Designing an antibody Fv against S100-A10

The target is protein S100-A10 from Colubroidea.

Target sequence: MPSQLEHAMETVMFTFHKFAGDKNYLTKEDLRVLMEKEVPGYMENQKDPMAIDRIMKNLEECRDGKISFEGYLSLFAGLTNGCNEYYIKKMKPTGKKF

Starting Fv, numbered sequentially along each chain: VH: DVQLQESGPGLVKPSQSLSLTCSVTGYPNKDFFKQNWIRQFPGNKLEWMGYINFLGKTRYNPSLKNRVSITRDTSKNQFFLKLNSVTAEDTARYYCTRNDIGGVYWGQGTLVTVSA VL: DIVMTQSQKFMSTSVGDRVSITCKASQNVNDYLAWYQQKPGQSPKLLIYSASKRETGVPDRFTGSGSGTDFTLTINNMKSEDLADYFCQQDRSFPFTFGAGTKLELK

Backbone model:
């Protein structure tokens, strides 16, 4: 039986394919829609309207306007680092549980 | 206010290795960045040497024929250039740069002369 | 490698002029094109990214245009502080490559 972590990994993988479709990459517009629908909390904290453009430009696999699955994993790593920093600074010292 | 500062020896003998350090201070963003080494030859020609990104993954200019390596120390907010087997043709001003969500930042550059 | 060609190495200009600097890529780079300004004794400074978008703090007299292989940096109402070397750079394909530069000089 898959663990909770294995289920989370499957969700991450499925989310990529949901927005990439049969082409197996994300365009800039696919990324925008993915970010808005799947990580709206992160997007609400971004004030620069060019944030998606700048994120895409710094993902390793996006130089031809296409984000591969490996590039998407880089996105996920960056988002998860942000969540981890929030947890360490804001929630861990208070003992707050989910 | 992100700032970059290069440091290292200004003179290197042929066939030895060039080693430089870039110290990064004042940056607001910890993710979605690439940190590069770029050099400028006499006559102003610019050459991208490679980068290391926020995950520690590297890309190198193939023209350097595997002589280059870029590494980092995240605890010190530093990244490093090593260029092996230098010749006089490696004499240049070496810049470290950072591309992140907030913008593109350049150090002031450091001159490295390769001479016997 | 994608070769970036700036066909004019030097351009003579006067304060108040409209100046256009060209850059041609040997292969399609879409809009993955940046323009840098470099003044004597200074590091390059990014002016334009994604072919036409101004970096923060860059005056609106600097405009970038073009896509694919043909690109132009235009300086409207040239000022004395704009006398510099200008480089284009593509970042669509590895290795990232720069043009040889165009130096603006005062007439």
């Amino acid at each position: 039986m898959p663990s909770q972590l294995e289920h989370a990994m499957e969700t991450v993988m499925f989310t990529f394919h949901k927005f990439a479709g049969d082409k197996n990459y994300l365009t800039k517009e696919d990324l925008r829609v993915l970010m808005e629908k799947e990580v709206p909390g992160y997007m609400e904290n971004q004030k620069d309207p060019m944030a998606i453009d700048r994120i895409m430009k710094n993902l390793e696999e996006c130089r031809d306007g296409k984000i591969s699955f490996e590039g998407y994993l880089s996105l996920f790593a960056g988002l998860t680092n942000g969540c981890n920093e929030y947890y360490i600074k804001k929630m861990k010292p208070t003992g707050k549980k989910f | 206010d992100v700032q970059l500062q290069e440091s290292g020896p200004g003179l290197v003998k042929p066939s030895q290795s060039l080693s430089l350090t870039c110290s990064v201070t004042g940056y607001p963003n910890k993710d979605f960045f690439k940190q590069n080494w770029i050099r400028q030859f006499p006559g102003n020609k610019l050459e991208w040497m490679g980068y290391i990104n926020f995950l520690g993954k590297t890309r190198y200019n193939p023209s350097l024929k595997n002589r280059v390596s870029i590494t980092r120390d995240t605890s010190k907010n530093q990244f490093f250039l090593k260029l092996n087997s230098v010749t006089a043709e490696d004499t240049a001003r070496y810049y470290c740069t950072r591309n992140d969500i907030g913008g593109v930042y350049w150090g002031q550059g450091t001159l490295v002369t390769v001479s016997a | 490698d994608i070769v970036m060609t700036q066909s004019q190495k030097f351009m003579s200009t006067s304060v108040g002029d409209r100046v256009s600097i060209t850059c041609k890529a040997s292969q399609n780079v879409n809009d993955y094109l940046a323009w840098y300004q470099q003044k004597p004794g200074q590091s390059p400074k990014l002016l334009i990214y994604s072919a036409s978008k101004r970096e923060t703090g860059v005056p609106d007299r600097f405009t970038g245009s073009g896509s694919g292989t043909d690109f132009t940096l235009t300086i409207n109402n040239m000022k004395s502080e704009d006398l510099a070397d200008y480089f284009c750079q593509q970042d669509r394909s590895f290795p990232f490559t720069f043009g040889a530069g165009t130096k603006l000089e005062l007439k």

Every structure and binding outcome here is a prediction, with no measurement behind it.

What does VH I101V do in CDR-H3? Predicted binding stays about the same, so the starting design remains the parent. Isoleucine rests against target R54 and I55. Valine instead touches target A51 and makes a backbone hydrogen bond to R54, apparently an even trade.

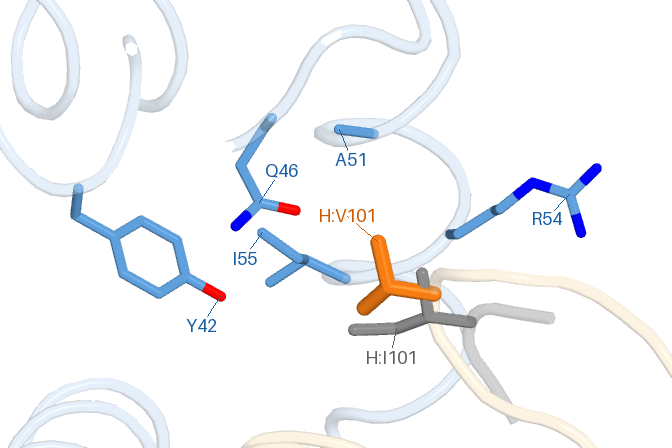
VH I101V near target A51, R54 and I55, with the old side chain gray, the new one orange and the target blue. Each close-up shows one of several predicted models, with close polar atoms joined by dashes; the discussion ignores those that don't recur across predictions.

How does VH F32H fare in CDR-H1? The calculation disfavors it. Phenylalanine sits among target I55, L59, L75, G78 and L79, and this hydrophobic patch probably suits polar histidine poorly. The variant cannot be placed reliably, so its contacts are unknown.

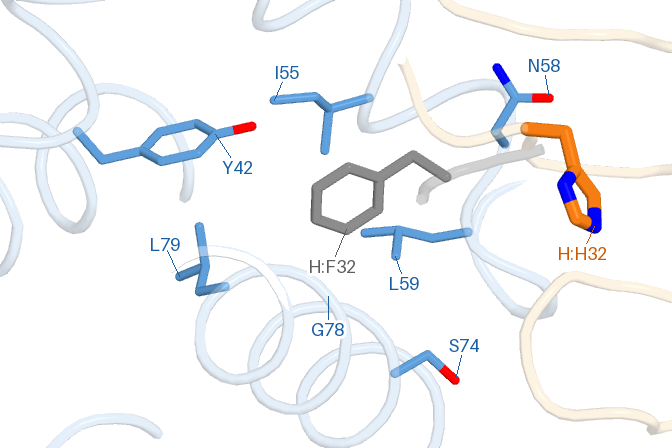
VH F32H, overlaid on the parent's pose, near target I55, L59 and L79.

What about VH F32Y with VH N99V? The pair is expected to reduce affinity and yields no dependable structure. Tyrosine may push a hydroxyl into the same hydrophobic patch, whereas VH N99 in CDR-H3 only grazes target N58, but the trial cannot separate the changes.

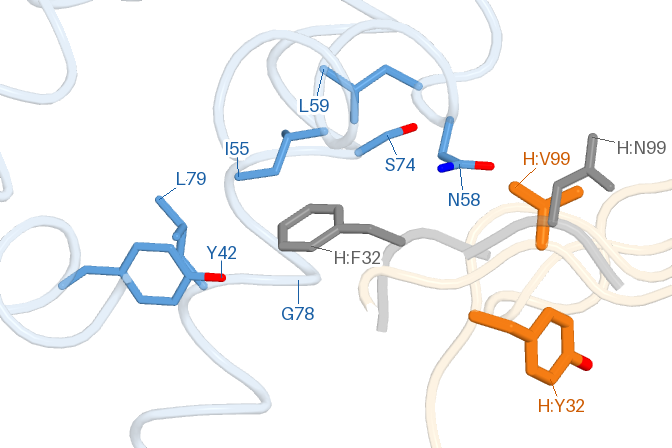
VH F32Y and N99V, overlaid on the parent's pose, near target I55, N58 and L79.

What follows from VH F54Q in CDR-H2? By the model, the variant is less likely to bind. The parent's ring lies against target G78, where the absence of a side chain exposes the helix surface. Glutamine may cover it less well, though its placement is uncertain.

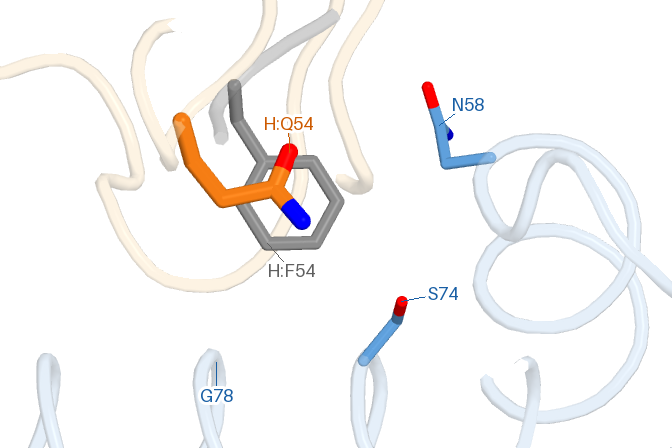
VH F54Q beside target N58, S74 and G78.

Where does VH K34Y in CDR-H1 leave the design? It comes out behind in the prediction. Lysine leans on target N58, and a rigid ring may be too bulky there, although no trustworthy pose confirms this.

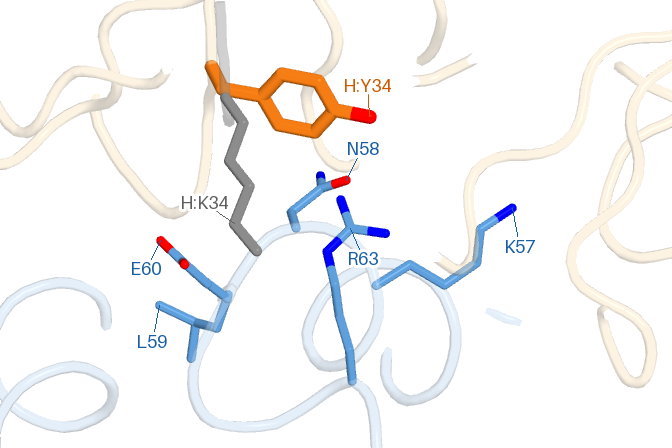
VH K34Y near target K57, N58 and E60.

What happens when VH K30R, N99S and I101A come together? They are predicted to stabilize the complex, and this design becomes the parent. In CDR-H1, arginine preserves lysine's salt bridge to target E85. Serine turns a glancing contact with target N58 into hydrogen bonding, while alanine keeps the packing against target I55 but gives up that against R54. VL Y49 also meets target M50. Smaller side chains may let CDR-H3 settle closer, but no single change can take the credit.

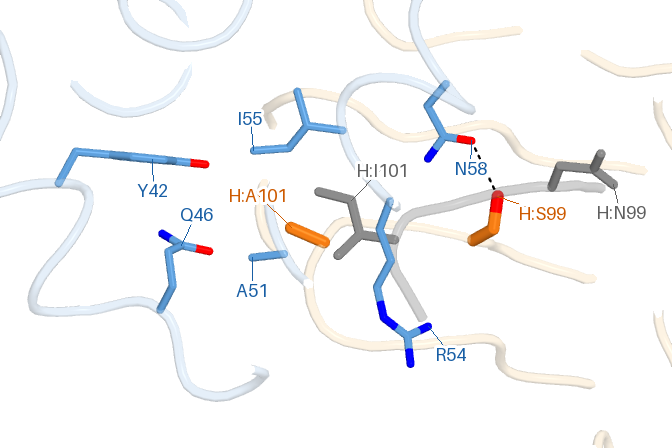
VH I101A and N99S with target R54, I55 and N58.

How do VH D31E and K34V affect this parent? The calculation favors the pair, and both carry forward. Glutamate stays against target Y42 and G78 but lacks aspartate's hydrogen bond to Y42. Valine, like lysine, contacts target N58. Nearby, VH F32 reaches target Y42, VH K57 moves its salt bridge from target E60 to E61, and VL Y32 replaces VH Y51 in hydrogen bonding to E60. Compact valine may fit where tyrosine seemingly does not, though its effect is not isolated.

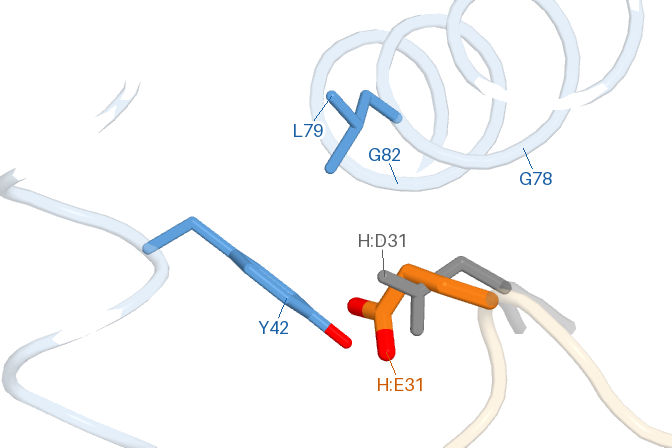
VH D31E among target Y42, G78, L79 and G82.

What does VH F32L do? It is expected to enhance affinity and joins the parent. Leucine gives up target Y42 and L59 but retains I55, L75, G78, L79 and the backbone hydrogen bond to N58. VH E31 gains packing with target L79, and VL D91 with target K57. Alongside the histidine and tyrosine trials, this suggests that nonpolar fit matters more here than an aromatic ring.

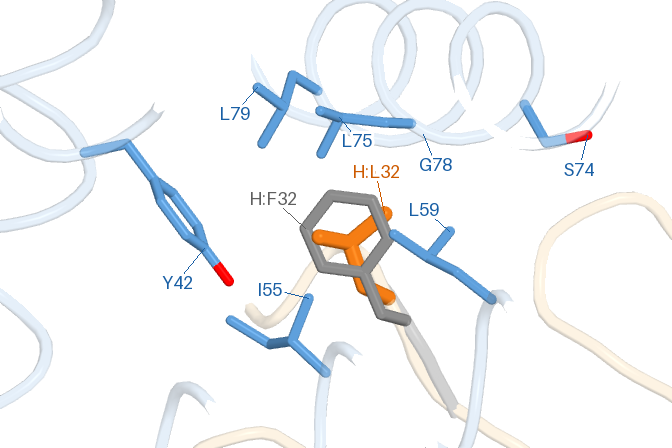
VH F32L among target I55, L75, G78 and L79.

And VH F54W combined with VL F94K in CDR-L3? The design falls far behind in the prediction. Tryptophan keeps target L59 and S74, exchanges G78 for N58, and hydrogen bonds to the S74 backbone. Lysine replaces a faint touch on target E61 with a salt bridge to E60. Surrounding contacts rearrange: VH Y51 and R59 engage target E60 while VL Y32 loses it. The lost contacts may outweigh the new bonds, but neither change can be singled out.

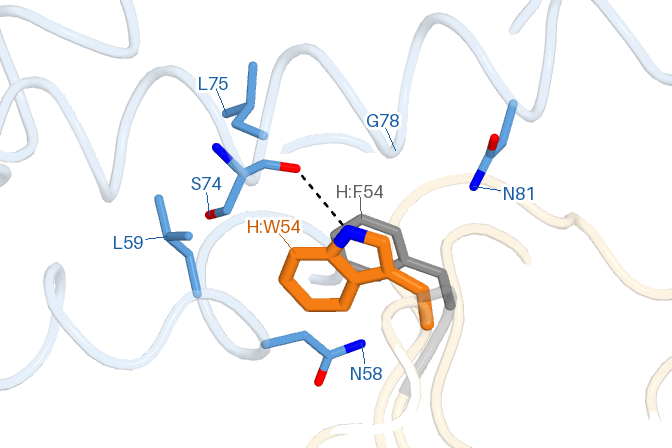
VH F54W near target N58, L59, S74 and G78.

What comes of VH R30K with VH A101V? The pair is predicted to destabilize the complex. Arginine has no stable partner in this parent, and lysine only brushes target E85. Valine adds target Q46 and A51 to alanine's contacts, yet VH L32 loses target L79. Extra bulk might disturb neighboring packing, though the contacts do not settle the cause.

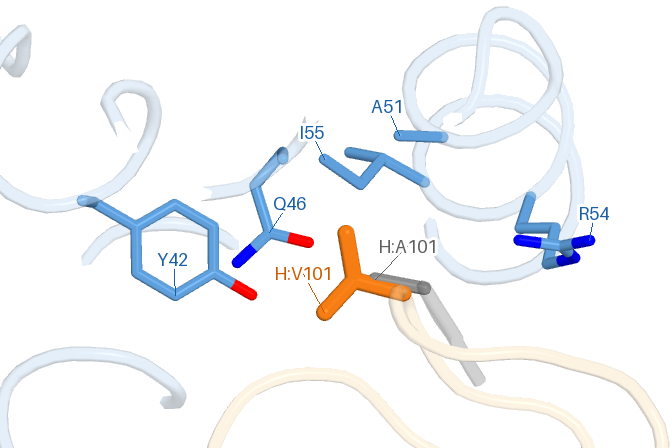
VH A101V with target Q46, A51, R54 and I55.

How do VH N29S, R59Y and D100W fare together? Binding is far less likely, by the model, and no reliable pose emerges. In the parent, VH N29 has no lasting contact, VH R59 forms a salt bridge with target E61, and VH D100 skims target R54 and N58. Removing complementary charges or crowding CDR-H3 could each contribute.

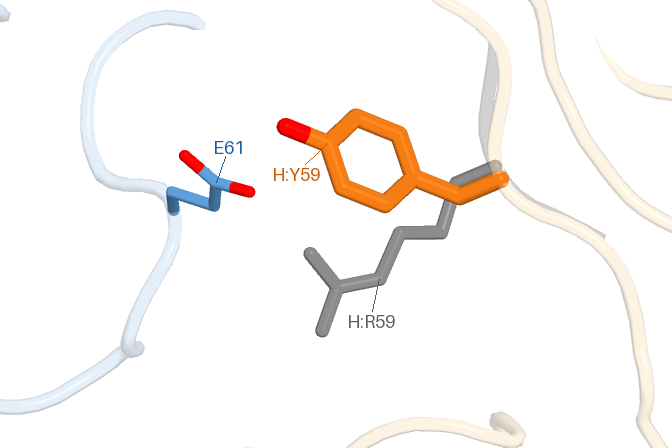
VH R59Y, overlaid on the parent's pose, beside target E61.

What is the effect of the framework change VL Y49P? It comes out ahead in the prediction and is kept. Tyrosine contacts target M50 and hydrogen bonds to D53; proline retains M50, drops D53 and shows a backbone hydrogen bond to target K57. VH A101 gains target Q46 and VL T56 gains target D48, although the bridge from VH R59 to target E61 disappears. The smaller residue may let the Fv seat differently.

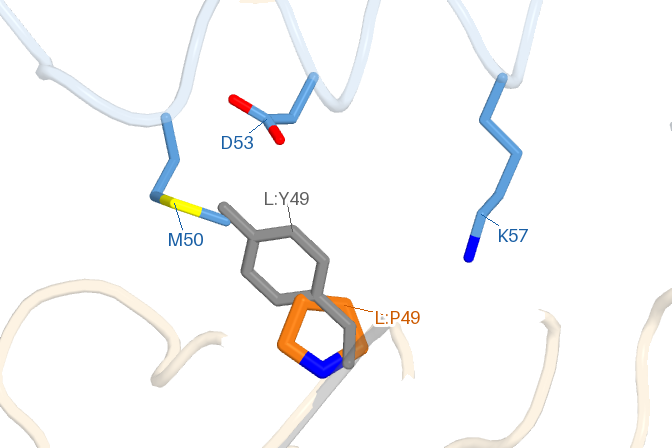
VL Y49P beside target M50, D53 and K57.

What do VH N29Q and F33E do in CDR-H1? Expected affinity hardly moves, and the parent stays. Glutamine repeats asparagine's hydrogen bond to target Q46, and VH position 33 scarcely reaches target N58 either way. A new salt bridge between VH K57 and target E61 brings no evident net gain.

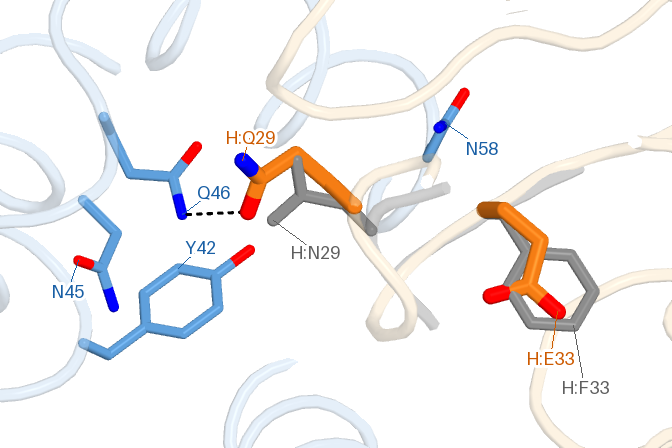
VH N29Q and F33E near target Q46 and N58.

How does VL D91V in CDR-L3 compare? The calculation strongly disfavors it. Aspartate forms salt bridges with target K57 and R63, plus a backbone hydrogen bond to R63, whereas valine hardly meets either residue. VH N29, R30 and E31 lose contacts too, suggesting that this charge pairing helps position the whole Fv.

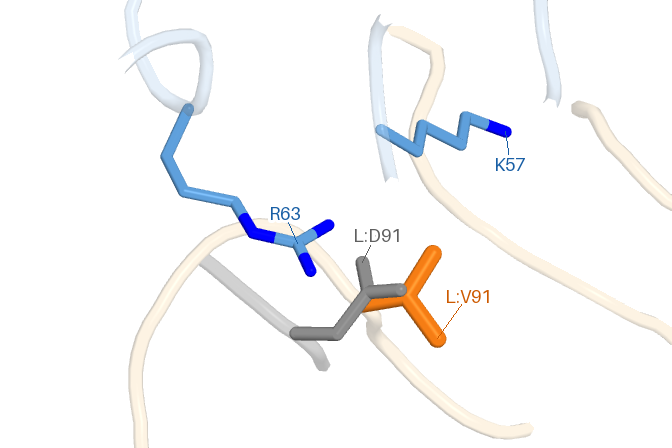
VL D91V with target K57 and R63.

What about VH S99D with VH G102K in CDR-H3? They are expected to reduce affinity sharply. Aspartate keeps the backbone hydrogen bond to target N58. Glycine lightly touches target D48 and R54, and lysine adds only faint contacts with N45 and Q46. VH N29 and A101 both lose target Q46. Crowding, or repulsion from target R54, is plausible, but the changes are not tested apart.

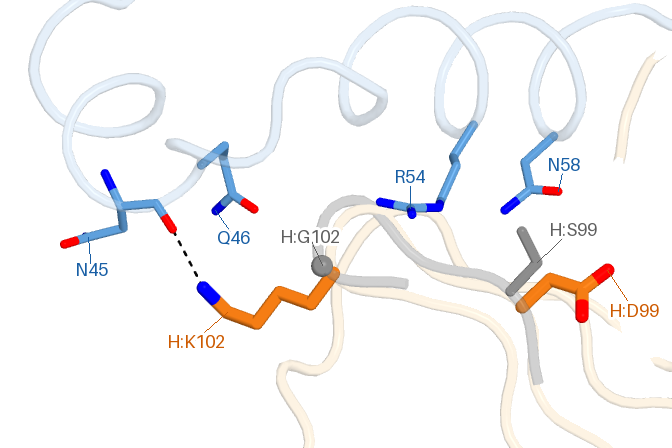
VH G102K and S99D near target N45, Q46, R54 and N58.

The best design carries VH K30R, D31E, F32L, K34V, N99S and I101A with VL Y49P, and is far more likely to bind than the start, by the model.

Its sequence is: VH: DVQLQESGPGLVKPSQSLSLTCSVTGYPNRELFVQNWIRQFPGNKLEWMGYINFLGKTRYNPSLKNRVSITRDTSKNQFFLKLNSVTAEDTARYYCTRSDAGGVYWGQGTLVTVSA VL: DIVMTQSQKFMSTSVGDRVSITCKASQNVNDYLAWYQQKPGQSPKLLIPSASKRETGVPDRFTGSGSGTDFTLTINNMKSEDLADYFCQQDRSFPFTFGAGTKLELK

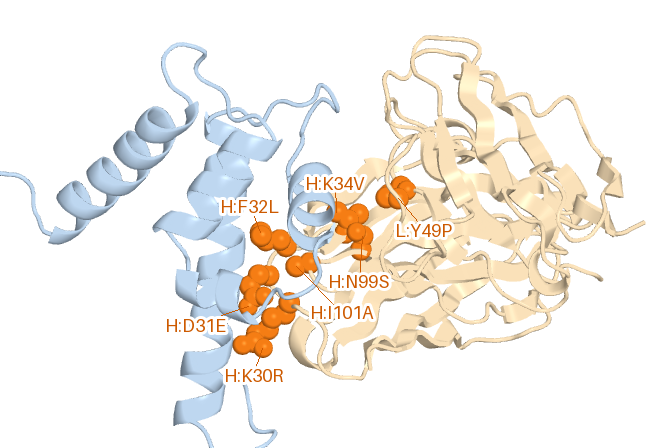
The final complex, with the target pale blue, the binder pale orange and side chains that differ from the start as orange spheres.

Against this target, the predictions favor nonpolar packing flanked by matched charges. Leucine at VH 32 covers target I55, L75, G78 and L79, and phenylalanine at VH 54 covers target L59, S74 and G78. Aspartate at VL 91, facing target K57 and R63, is the best supported charge pairing. VH R30, VL K53 and VL E55 add modelled salt bridges to target E85, D53 and R54, respectively.

The calculation also prefers proline to tyrosine at VL 49 and, on evidence from combined changes, glutamate at VH 31 and compact residues at VH 34, 99 and 101. It argues against polar replacements at VH 32 or 54, tyrosine at VH 34 and losing the VL 91 acid, and less certainly against added bulk at VH 54 or in CDR-H3.